# Mutating an antibody Fv against Vibrio ZapA

The starting design was an antibody Fv that lay across the N-terminal strands of the Vibrio cell division protein ZapA and a neighbouring helix. All structures and binding outcomes here are computer predictions, and none was measured.

Target: MSSQAVEVEILGKLTRVNCPAGQEEALLQAAKRLNDRLKDMTDKTKVTNEVHLLTIAALNCCYDLEARDSSTQQQQELHEQLNERMEKLSASLDDALSKVQPGKPSALS

Starting design: VH: EVQLVESGGGLVQPGGSLRLSCAASGFTFDISTIHWVRQAPGKGLEWVGLIVTYSGTAIYDPKFQDRATISADNSKNTAYLQMNSLRAEDTAVYYCARSKYSALHYWGQGTLVTVSS VL: DIQMTQSPSSLSASVGDRVTITCRASRDIDGFLNWYQQKPGKAPKVLIYYTDRLAEGVPSRFSGSGSGTDYTLTISSLQPEDFATYYCLQSYGEIQTFGQGTKVEIK

Structure prediction before any mutation:
């Protein structure tokens, strides 16, 4: 599986990230989410140091991942119910660099 | 299908301004990078600049930086190029293009701007 | 800014010929070199990106090579529909730069 260089912009800087083929949209969605979180954090905390902002954002993303793991059993039960009723629900680029905000691994477009 | 459609070209007097639109469809616009490229009649391609739509960050060739503004409206899936203080040498077909893998994979058809008195 | 020198400015060739076009960057661009084809009255179309990767729908007679500052587009057997102008574009820098173009004419 070949990888491709994808340009992402974080805090005003363009950076190239090697990305497996087919994962580019997910990477760009993660970049968008990270920028949204960083903007919200700057508005709320008045922190402007980039390393500090990224550290807080990374810790919050890891916290959200921990909360998500504890609810996986509930999601499996919902999934079985939805087999009878419904279709979708539900975020790759949301990994270690993702959200400070609780709870919504957003459905992607 | 990915589509980019430029509009807003036409005849403009020297010293005037223009605002071109690049209407996009068939892809997620608010995670994209949109470029503007122009081509004077009988001449080569010239890169004007880009915008990262999710952040609003724009980057310009220094040649245009003090008189061009690239912007985007994510609610309309549209990018814009505003140019002021137009001169005859700004006569060109203006293209927008969507970047993928650090290359311009999708292009609009272009819109012609003519600057003459 | 990274300057791109493209050669030749024009060439004439027959159907079936092997055609070679080169671009030289003013500094190392780490393979971020793309090739575009433009036919009269049409928008450009990407042929090759990142030195040697063939864009979707592009015939395999087109190939790219190079590294560092020197890059080459090759058409292995020229076809009538390949009559066009070809441009390289470096996308290494934040500010991107086209070569001046190579017009390929059929003899």

Residues are numbered sequentially along each chain rather than by an antibody scheme, and binder residues are labelled heavy or light.

CDR-H1 rested on the target helix from Glu25 to Lys32, and CDR-H2 gathered around target Glu9, reaching Leu14 and Asn35. CDR-H3 touched target Gln4 and Glu24. The light chain met the target's N-terminal residues and Arg16. Each mutant was made from, and compared with, the best design so far, called the working design.

## 1. Heavy Thr28 to Asp and Val52 to Leu

Heavy Thr28 in CDR-H1 hydrogen-bonded to target Glu25, and heavy Val52 in CDR-H2 lay against target Glu9. The double mutant ranked about the same as the start and was not kept.

The pose shifted. Leu52 extended to target Lys13 and Leu14, while Asp28 bonded to target Gln29 but sat near the like charge of Glu25. A gain in packing may have been offset by repulsion.

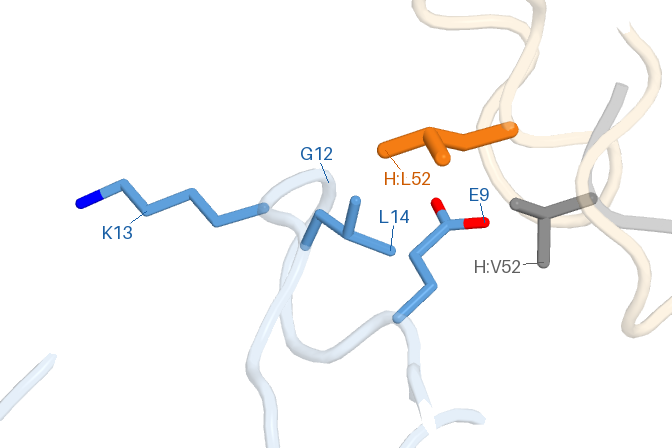
Heavy Val52 to Leu near target Glu9, Lys13 and Leu14, with the old side chain gray, the new one orange and target residues blue. These views use one predicted model apiece and draw its polar contacts as dashes; the discussion ignores those that don't recur across predictions.

## 2. Heavy Ile31 to Thr

Heavy Ile31 in CDR-H1 nestled against target Glu25, Leu28, Gln29 and Lys32. Threonine was predicted to weaken binding, so isoleucine stayed.

No reliable pose emerged. The smaller, more polar side chain probably covered the helix's nonpolar surface less well.

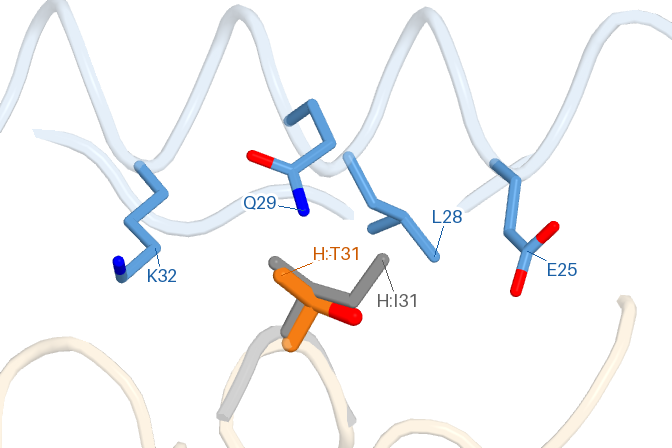
Heavy Ile31 to Thr beside target Glu25, Leu28, Gln29 and Lys32.

## 3. Heavy Ser55 to Tyr and light Ser91 to Arg

Heavy Ser55 in CDR-H2 hydrogen-bonded to target Glu9, and the backbone of light Ser91 in CDR-L3 bonded to target Arg16. This mutant was a poorer predicted binder and was dropped.

Its placement was uncertain. Tyrosine may have been too large to reproduce the serine's bond, or the new arginine may have been repelled by target Arg16.

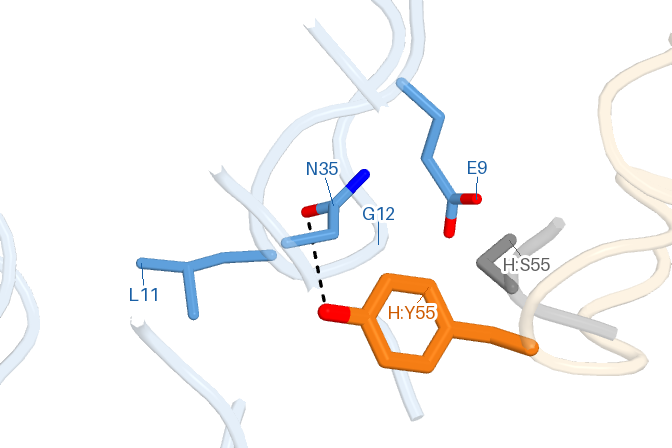
Heavy Ser55 to Tyr near target Glu9, Leu11, Gly12 and Asn35.

## 4. Heavy Val52 to Leu, Tyr101 to Gly and Ser102 to Thr

Heavy Val52 touched only target Glu9. In CDR-H3, Tyr101 leaned on target Gln4 and Glu24 and hydrogen-bonded to the latter, while Ser102 grazed target Ala5, Glu7 and Arg16. The mutant was predicted to bind better and became the working design.

Leu52 again reached target Lys13 and Leu14. The Gly101 backbone bonded to target Glu24 and to the backbone of Glu7, and Thr102 settled against Ala5 and Glu7. Removing the ring plausibly let the loop approach the strand, although this mutant could not apportion the credit.

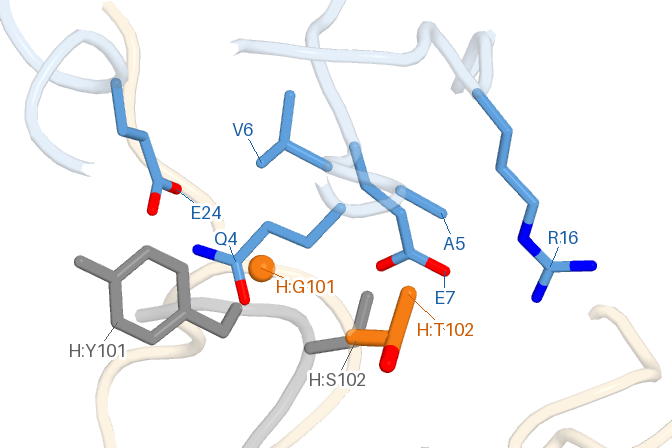
Heavy Tyr101 to Gly and Ser102 to Thr among target Gln4, Ala5, Glu7 and Glu24.

## 5. Heavy Ser99 to Thr

Heavy Ser99 in CDR-H3 had no lasting contact with the target. Threonine was predicted to stabilize the complex and was carried forward.

Thr99 only brushed target Glu7. Meanwhile heavy Thr28 regained its bond to target Glu25, and heavy Arg98 lost a salt bridge to the same residue. These contacts did not explain the gain, though the branched side chain may have steadied the loop.

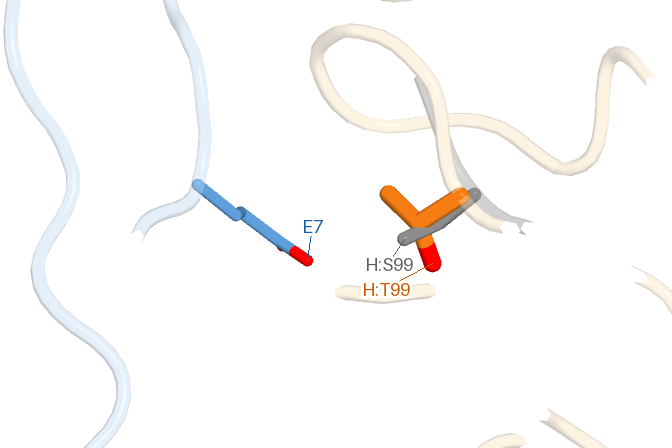
Heavy Ser99 to Thr near target Glu7.

## 6. Heavy Thr102 to Trp and light Arg53 to Thr

Heavy Thr102 sat against target Ala5 and Glu7, and light Arg53 in CDR-L2 against target Gln4. The pair ranked far worse and was discarded.

Trp102 spread over target Ala5, Val6, Glu7 and Arg16 and bonded to the Val6 backbone. However, light Thr53 did not reach the target, and light Tyr49 lost its hold on Gln4. The indole's bulk, the missing arginine or both may have loosened the light chain's fit.

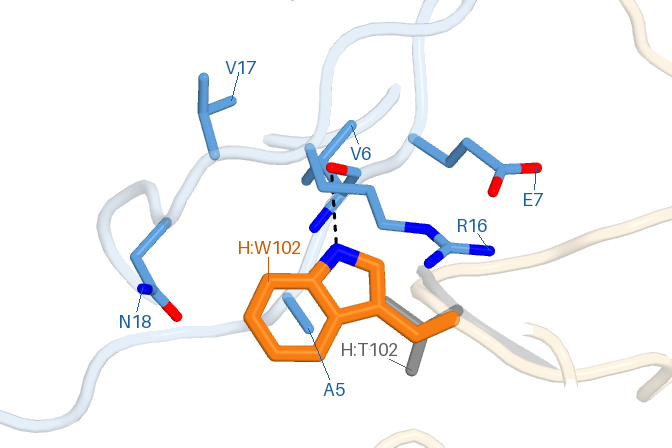
Heavy Thr102 to Trp beside target Ala5, Val6, Glu7 and Arg16.

## 7. Heavy Tyr54 to Met

Heavy Tyr54 in CDR-H2 linked strand and helix. Its backbone bonded to target Glu9, while its side chain lay against and hydrogen-bonded to target Asn35 and Asp36. Methionine was predicted to weaken binding greatly and was rejected.

The complex could not be modelled with confidence. Methionine lacks both the rigid ring and the hydroxyl, so it probably could not hold the helix in the same way.

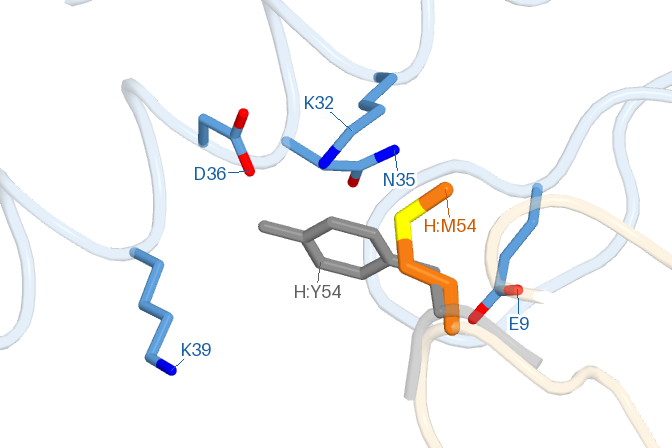
Heavy Tyr54 to Met near target Glu9, Asn35 and Asp36.

## 8. Heavy Leu52 to Phe and Thr57 to Phe

In CDR-H2, Leu52 contacted target Glu9, Lys13 and Leu14, and Thr57 skimmed target Gly12. The mutant was a much poorer predicted binder, leaving the working design unchanged.

It found no dependable pose. The added rings may have crowded the target's turn around Gly12, though either alone could have been responsible.

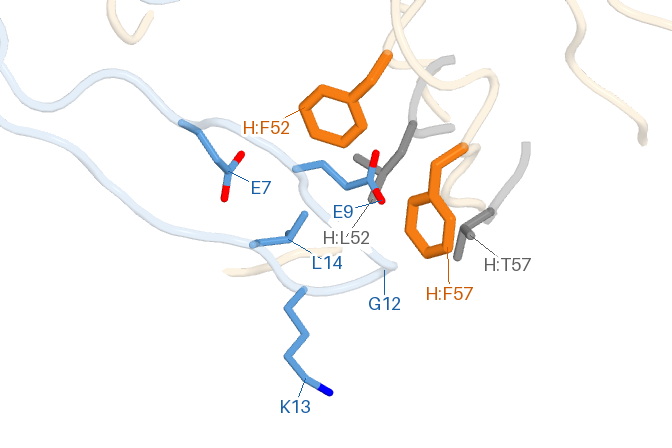
Heavy Leu52 to Phe and Thr57 to Phe around target Glu9, Gly12, Lys13 and Leu14.

## 9. Heavy Thr28 to Asp and Thr33 to Leu, and light Tyr49 to Asp

Heavy Thr28 hydrogen-bonded to target Glu25 and Gln29, and heavy Thr33 in CDR-H1 scarcely reached target Leu14. Light Tyr49, a framework residue, lay against and bonded to target Gln4. Together the mutations were predicted to strengthen binding, and all were kept.

Asp28 retained the Gln29 bond and formed a salt bridge with target Lys32, a more suitable partner than the glutamate it had approached in mutant 1. Leu33 covered target Glu7 and Leu14, while light Asp49 made no stable contact. The salt bridge and added packing were plausible contributors, but neither was isolated.

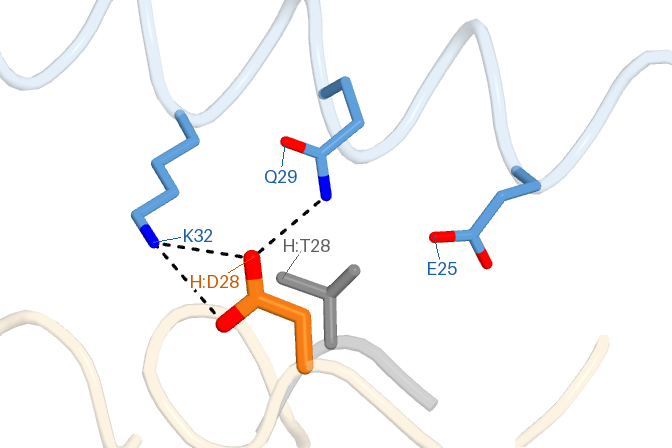
Heavy Thr28 to Asp beside target Glu25, Gln29 and Lys32.

## 10. Light Ser91 to Gly and Tyr92 to Gly

Both CDR-L3 residues hydrogen-bonded to target Arg16 through their backbones. The double mutant ranked better and became the working design.

Both bonds survived, and the backbone of light Gly93 joined them. Backbone bonds need no side chain, and the flexible glycine run probably let the loop wrap more closely around the arginine.

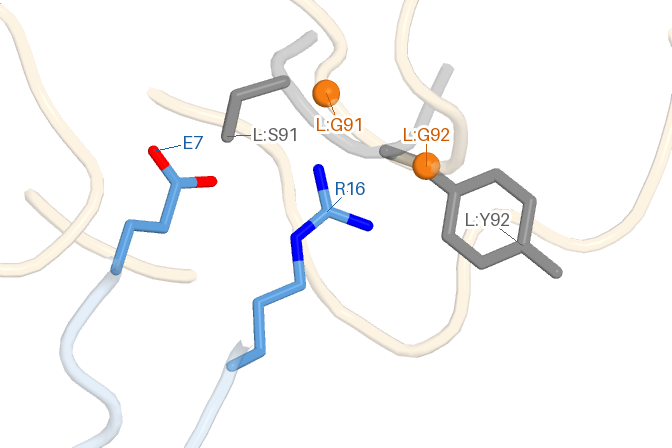
Light Ser91 to Gly and Tyr92 to Gly near target Glu7 and Arg16.

## 11. Heavy Leu33 to Phe and light Phe32 to Glu

Heavy Leu33 rested on target Glu7 and Leu14, and light Phe32 in CDR-L1 on target Arg16. These mutations were predicted to destabilize the complex severely and were not kept.

Phe33 additionally touched target Val8 and Glu9. Light Glu32 formed a salt bridge with Arg16 but came close to negatively charged target Glu7. Heavy Asp30 lost its salt bridge to target Lys32, and heavy Tyr54 lost packing. Repulsion or displacement by the larger ring may have outweighed the new contacts.

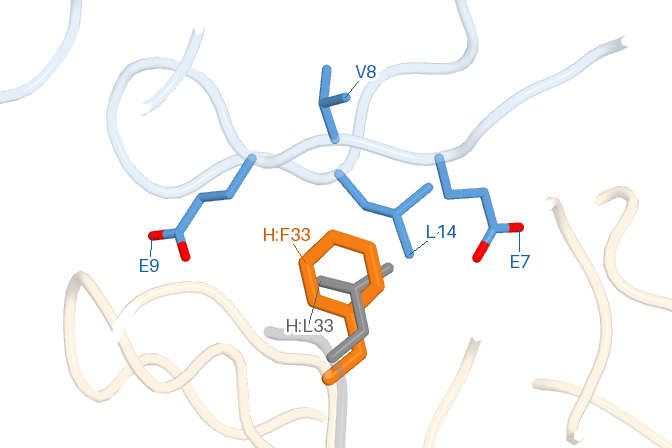
Heavy Leu33 to Phe against target Glu7, Val8, Glu9 and Leu14.

## 12. Heavy Ile31 to Tyr and Gly101 to Trp, and light Gly93 to Phe

Heavy Ile31 touched target Lys32. The backbone of heavy Gly101 bonded to target Glu7 and Glu24, and that of light Gly93 to target Arg16. The mutant was predicted to bind worse and was set aside.

Tyr31 reached target Glu9, Ala31 and Asn35, but heavy Asp28 lost its bond to Gln29 and heavy Asp30 its bridge to Lys32. Trp101 kept the Glu7 bond but traded the Glu24 bond for packing, and light Phe93 only grazed Arg16. Added bulk appeared to cost well-placed polar contacts.

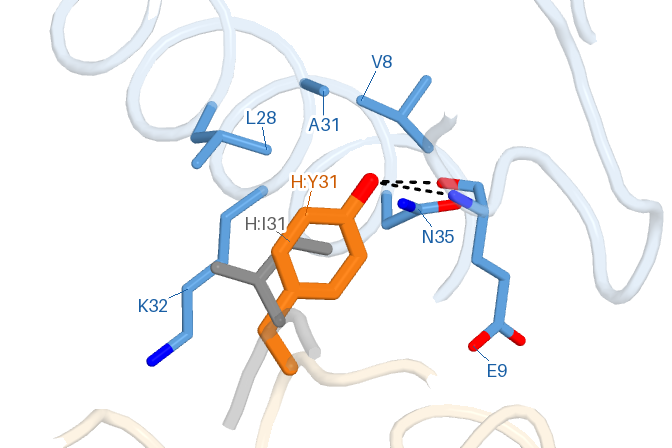
Heavy Ile31 to Tyr among target Glu9, Ala31, Lys32 and Asn35.

## 13. Heavy Tyr54 to Trp and light Phe32 to Ile

Heavy Tyr54 contacted target Glu9, Asn35 and Asp36, with bonds to the helix backbone, and light Phe32 lay against target Arg16. The mutant ranked much worse and was dropped.

Trp54 still bonded to target Glu9 and Asp36 and reached Lys39, but the bonds to the helix backbone were gone. Light Ile32 still touched Arg16. As with methionine, losing the tyrosine hydroxyl was a likely cause, although losing the light-chain ring may also have mattered.

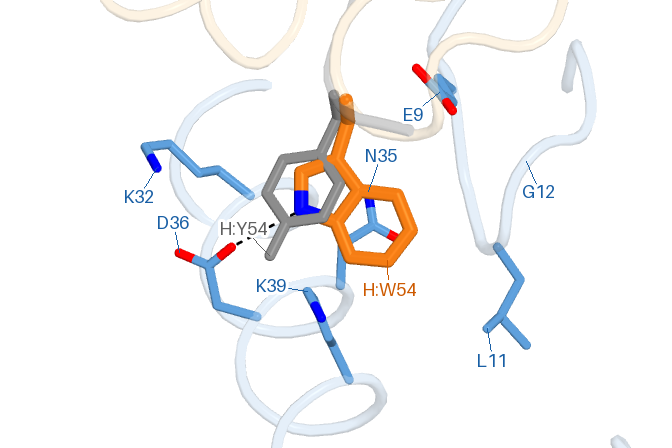
Heavy Tyr54 to Trp near target Glu9, Asn35, Asp36 and Lys39.

## 14. Heavy Leu33 to Arg

Heavy Leu33 covered target Glu7 and Leu14. Arginine made a far poorer predicted binder, and leucine was retained.

No convincing pose was found. Despite the nearby target glutamates, a long, charged side chain probably fitted badly in a confined site beside Leu14.

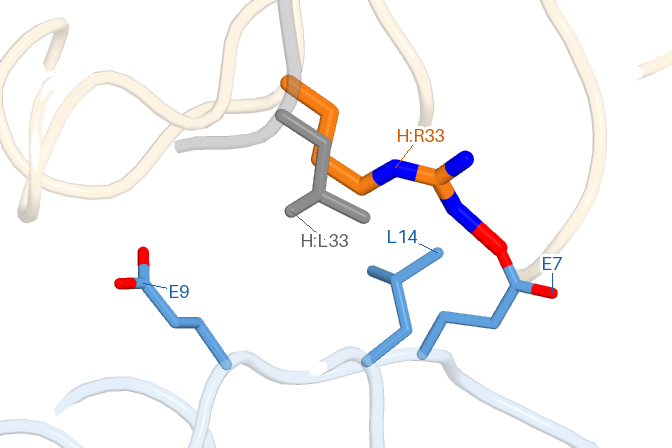
Heavy Leu33 to Arg near target Glu7, Glu9 and Leu14.

## 15. Heavy Leu52 to Val

Heavy Leu52 spanned target Glu9, Lys13 and Leu14. Restoring the original valine was predicted to weaken binding sharply, so leucine remained.

Val52 reached only Glu9. Heavy Leu33 lost target Leu14, and heavy Asp28 and Asp30 lost their salt bridges to target Lys32, although heavy Ile31 regained helix contacts. This single mutation isolated the value of leucine here, suggesting that its extra reach supported the whole pose. Mutant 1 had shown no net gain from it in different surroundings.

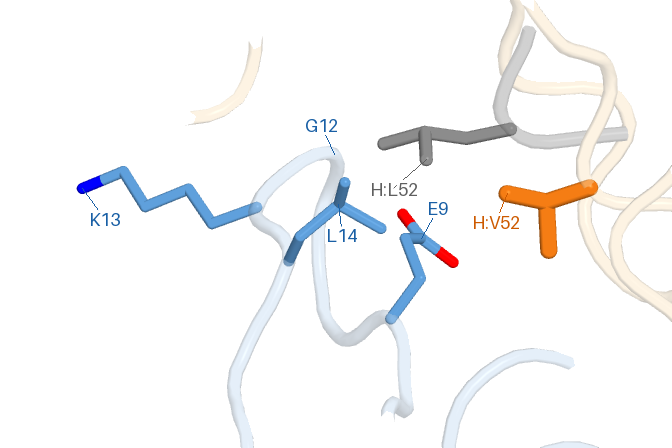
Heavy Leu52 to Val beside target Glu9, Lys13 and Leu14.

## 16. Heavy Leu33 to Met and Leu52 to Asp, and light Arg53 to Gly

The two heavy-chain leucines shared target Leu14, with Leu33 also on Glu7 and Leu52 on Glu9 and Lys13. Light Arg53 touched target Gln4. The mutant was predicted to bind far worse and was rejected.

Its pose was unresolved. Aspartate probably disrupted the nonpolar cluster and placed a negative charge near target Glu9, but the other mutations may have contributed.

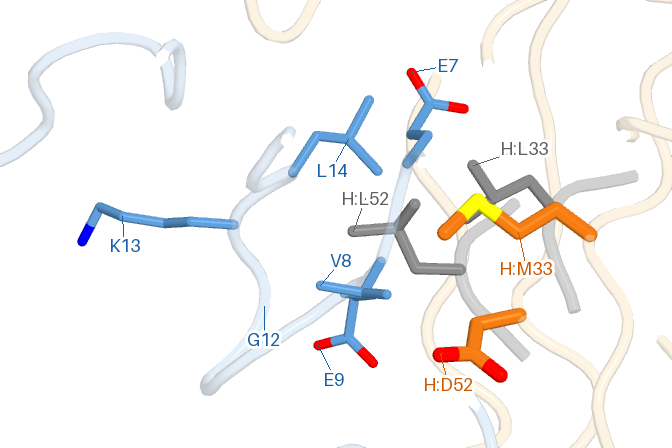
Heavy Leu33 to Met and Leu52 to Asp near target Glu7, Glu9, Lys13 and Leu14.

## The final design and what ZapA favored

Mutant 10 was the best design overall. It ranked far better than the start and had a confidently predicted interface. It carried heavy Asp28, Leu33, Leu52, Thr99, Gly101 and Thr102, and light Asp49, Gly91 and Gly92.

Final design: VH: EVQLVESGGGLVQPGGSLRLSCAASGFDFDISLIHWVRQAPGKGLEWVGLILTYSGTAIYDPKFQDRATISADNSKNTAYLQMNSLRAEDTAVYYCARTKGTALHYWGQGTLVTVSS VL: DIQMTQSPSSLSASVGDRVTITCRASRDIDGFLNWYQQKPGKAPKVLIDYTDRLAEGVPSRFSGSGSGTDYTLTISSLQPEDFATYYCLQGGGEIQTFGQGTKVEIK

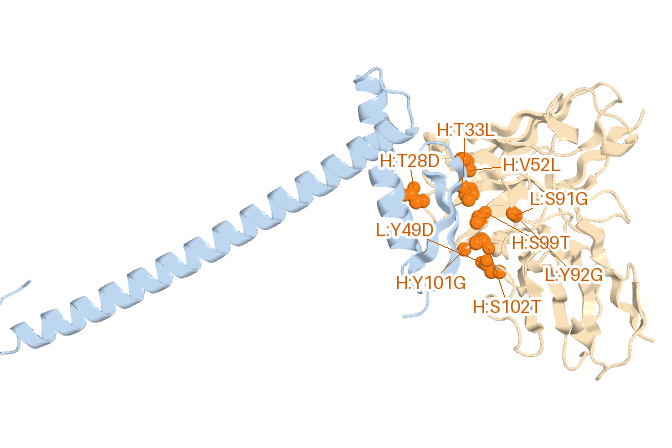
The final complex, with the target pale blue, the binder pale orange and side chains that differ from the start as orange spheres.

On the target's strands, the predictions favored medium-sized nonpolar side chains around Leu14, supplied by leucines at heavy 33 and 52. They also favored small residues where the binder's backbone made the bonds: glycine at heavy 101 against target Glu7 and Glu24, and at light 91 to 93 around target Arg16. Threonine suited heavy 99 and 102. Heavy Ser55 bonded to target Glu9, and light Phe32 and Arg53 covered target Arg16 and Gln4.

On the helix, the predictions favored tyrosine at heavy 54 for target Asn35 and Asp36, and isoleucine at heavy 31 with aspartates at heavy 28 and 30 around target Lys32.

They disfavored charge at heavy 33, a shorter side chain at heavy 52 and both replacements of heavy Tyr54. Mutants that put acids near target Glu7 or Glu9, or added large rings, also ranked worse, though always with other mutations present. Extra contacts did not by themselves improve predicted binding, and often came at the cost of existing hydrogen bonds and salt bridges.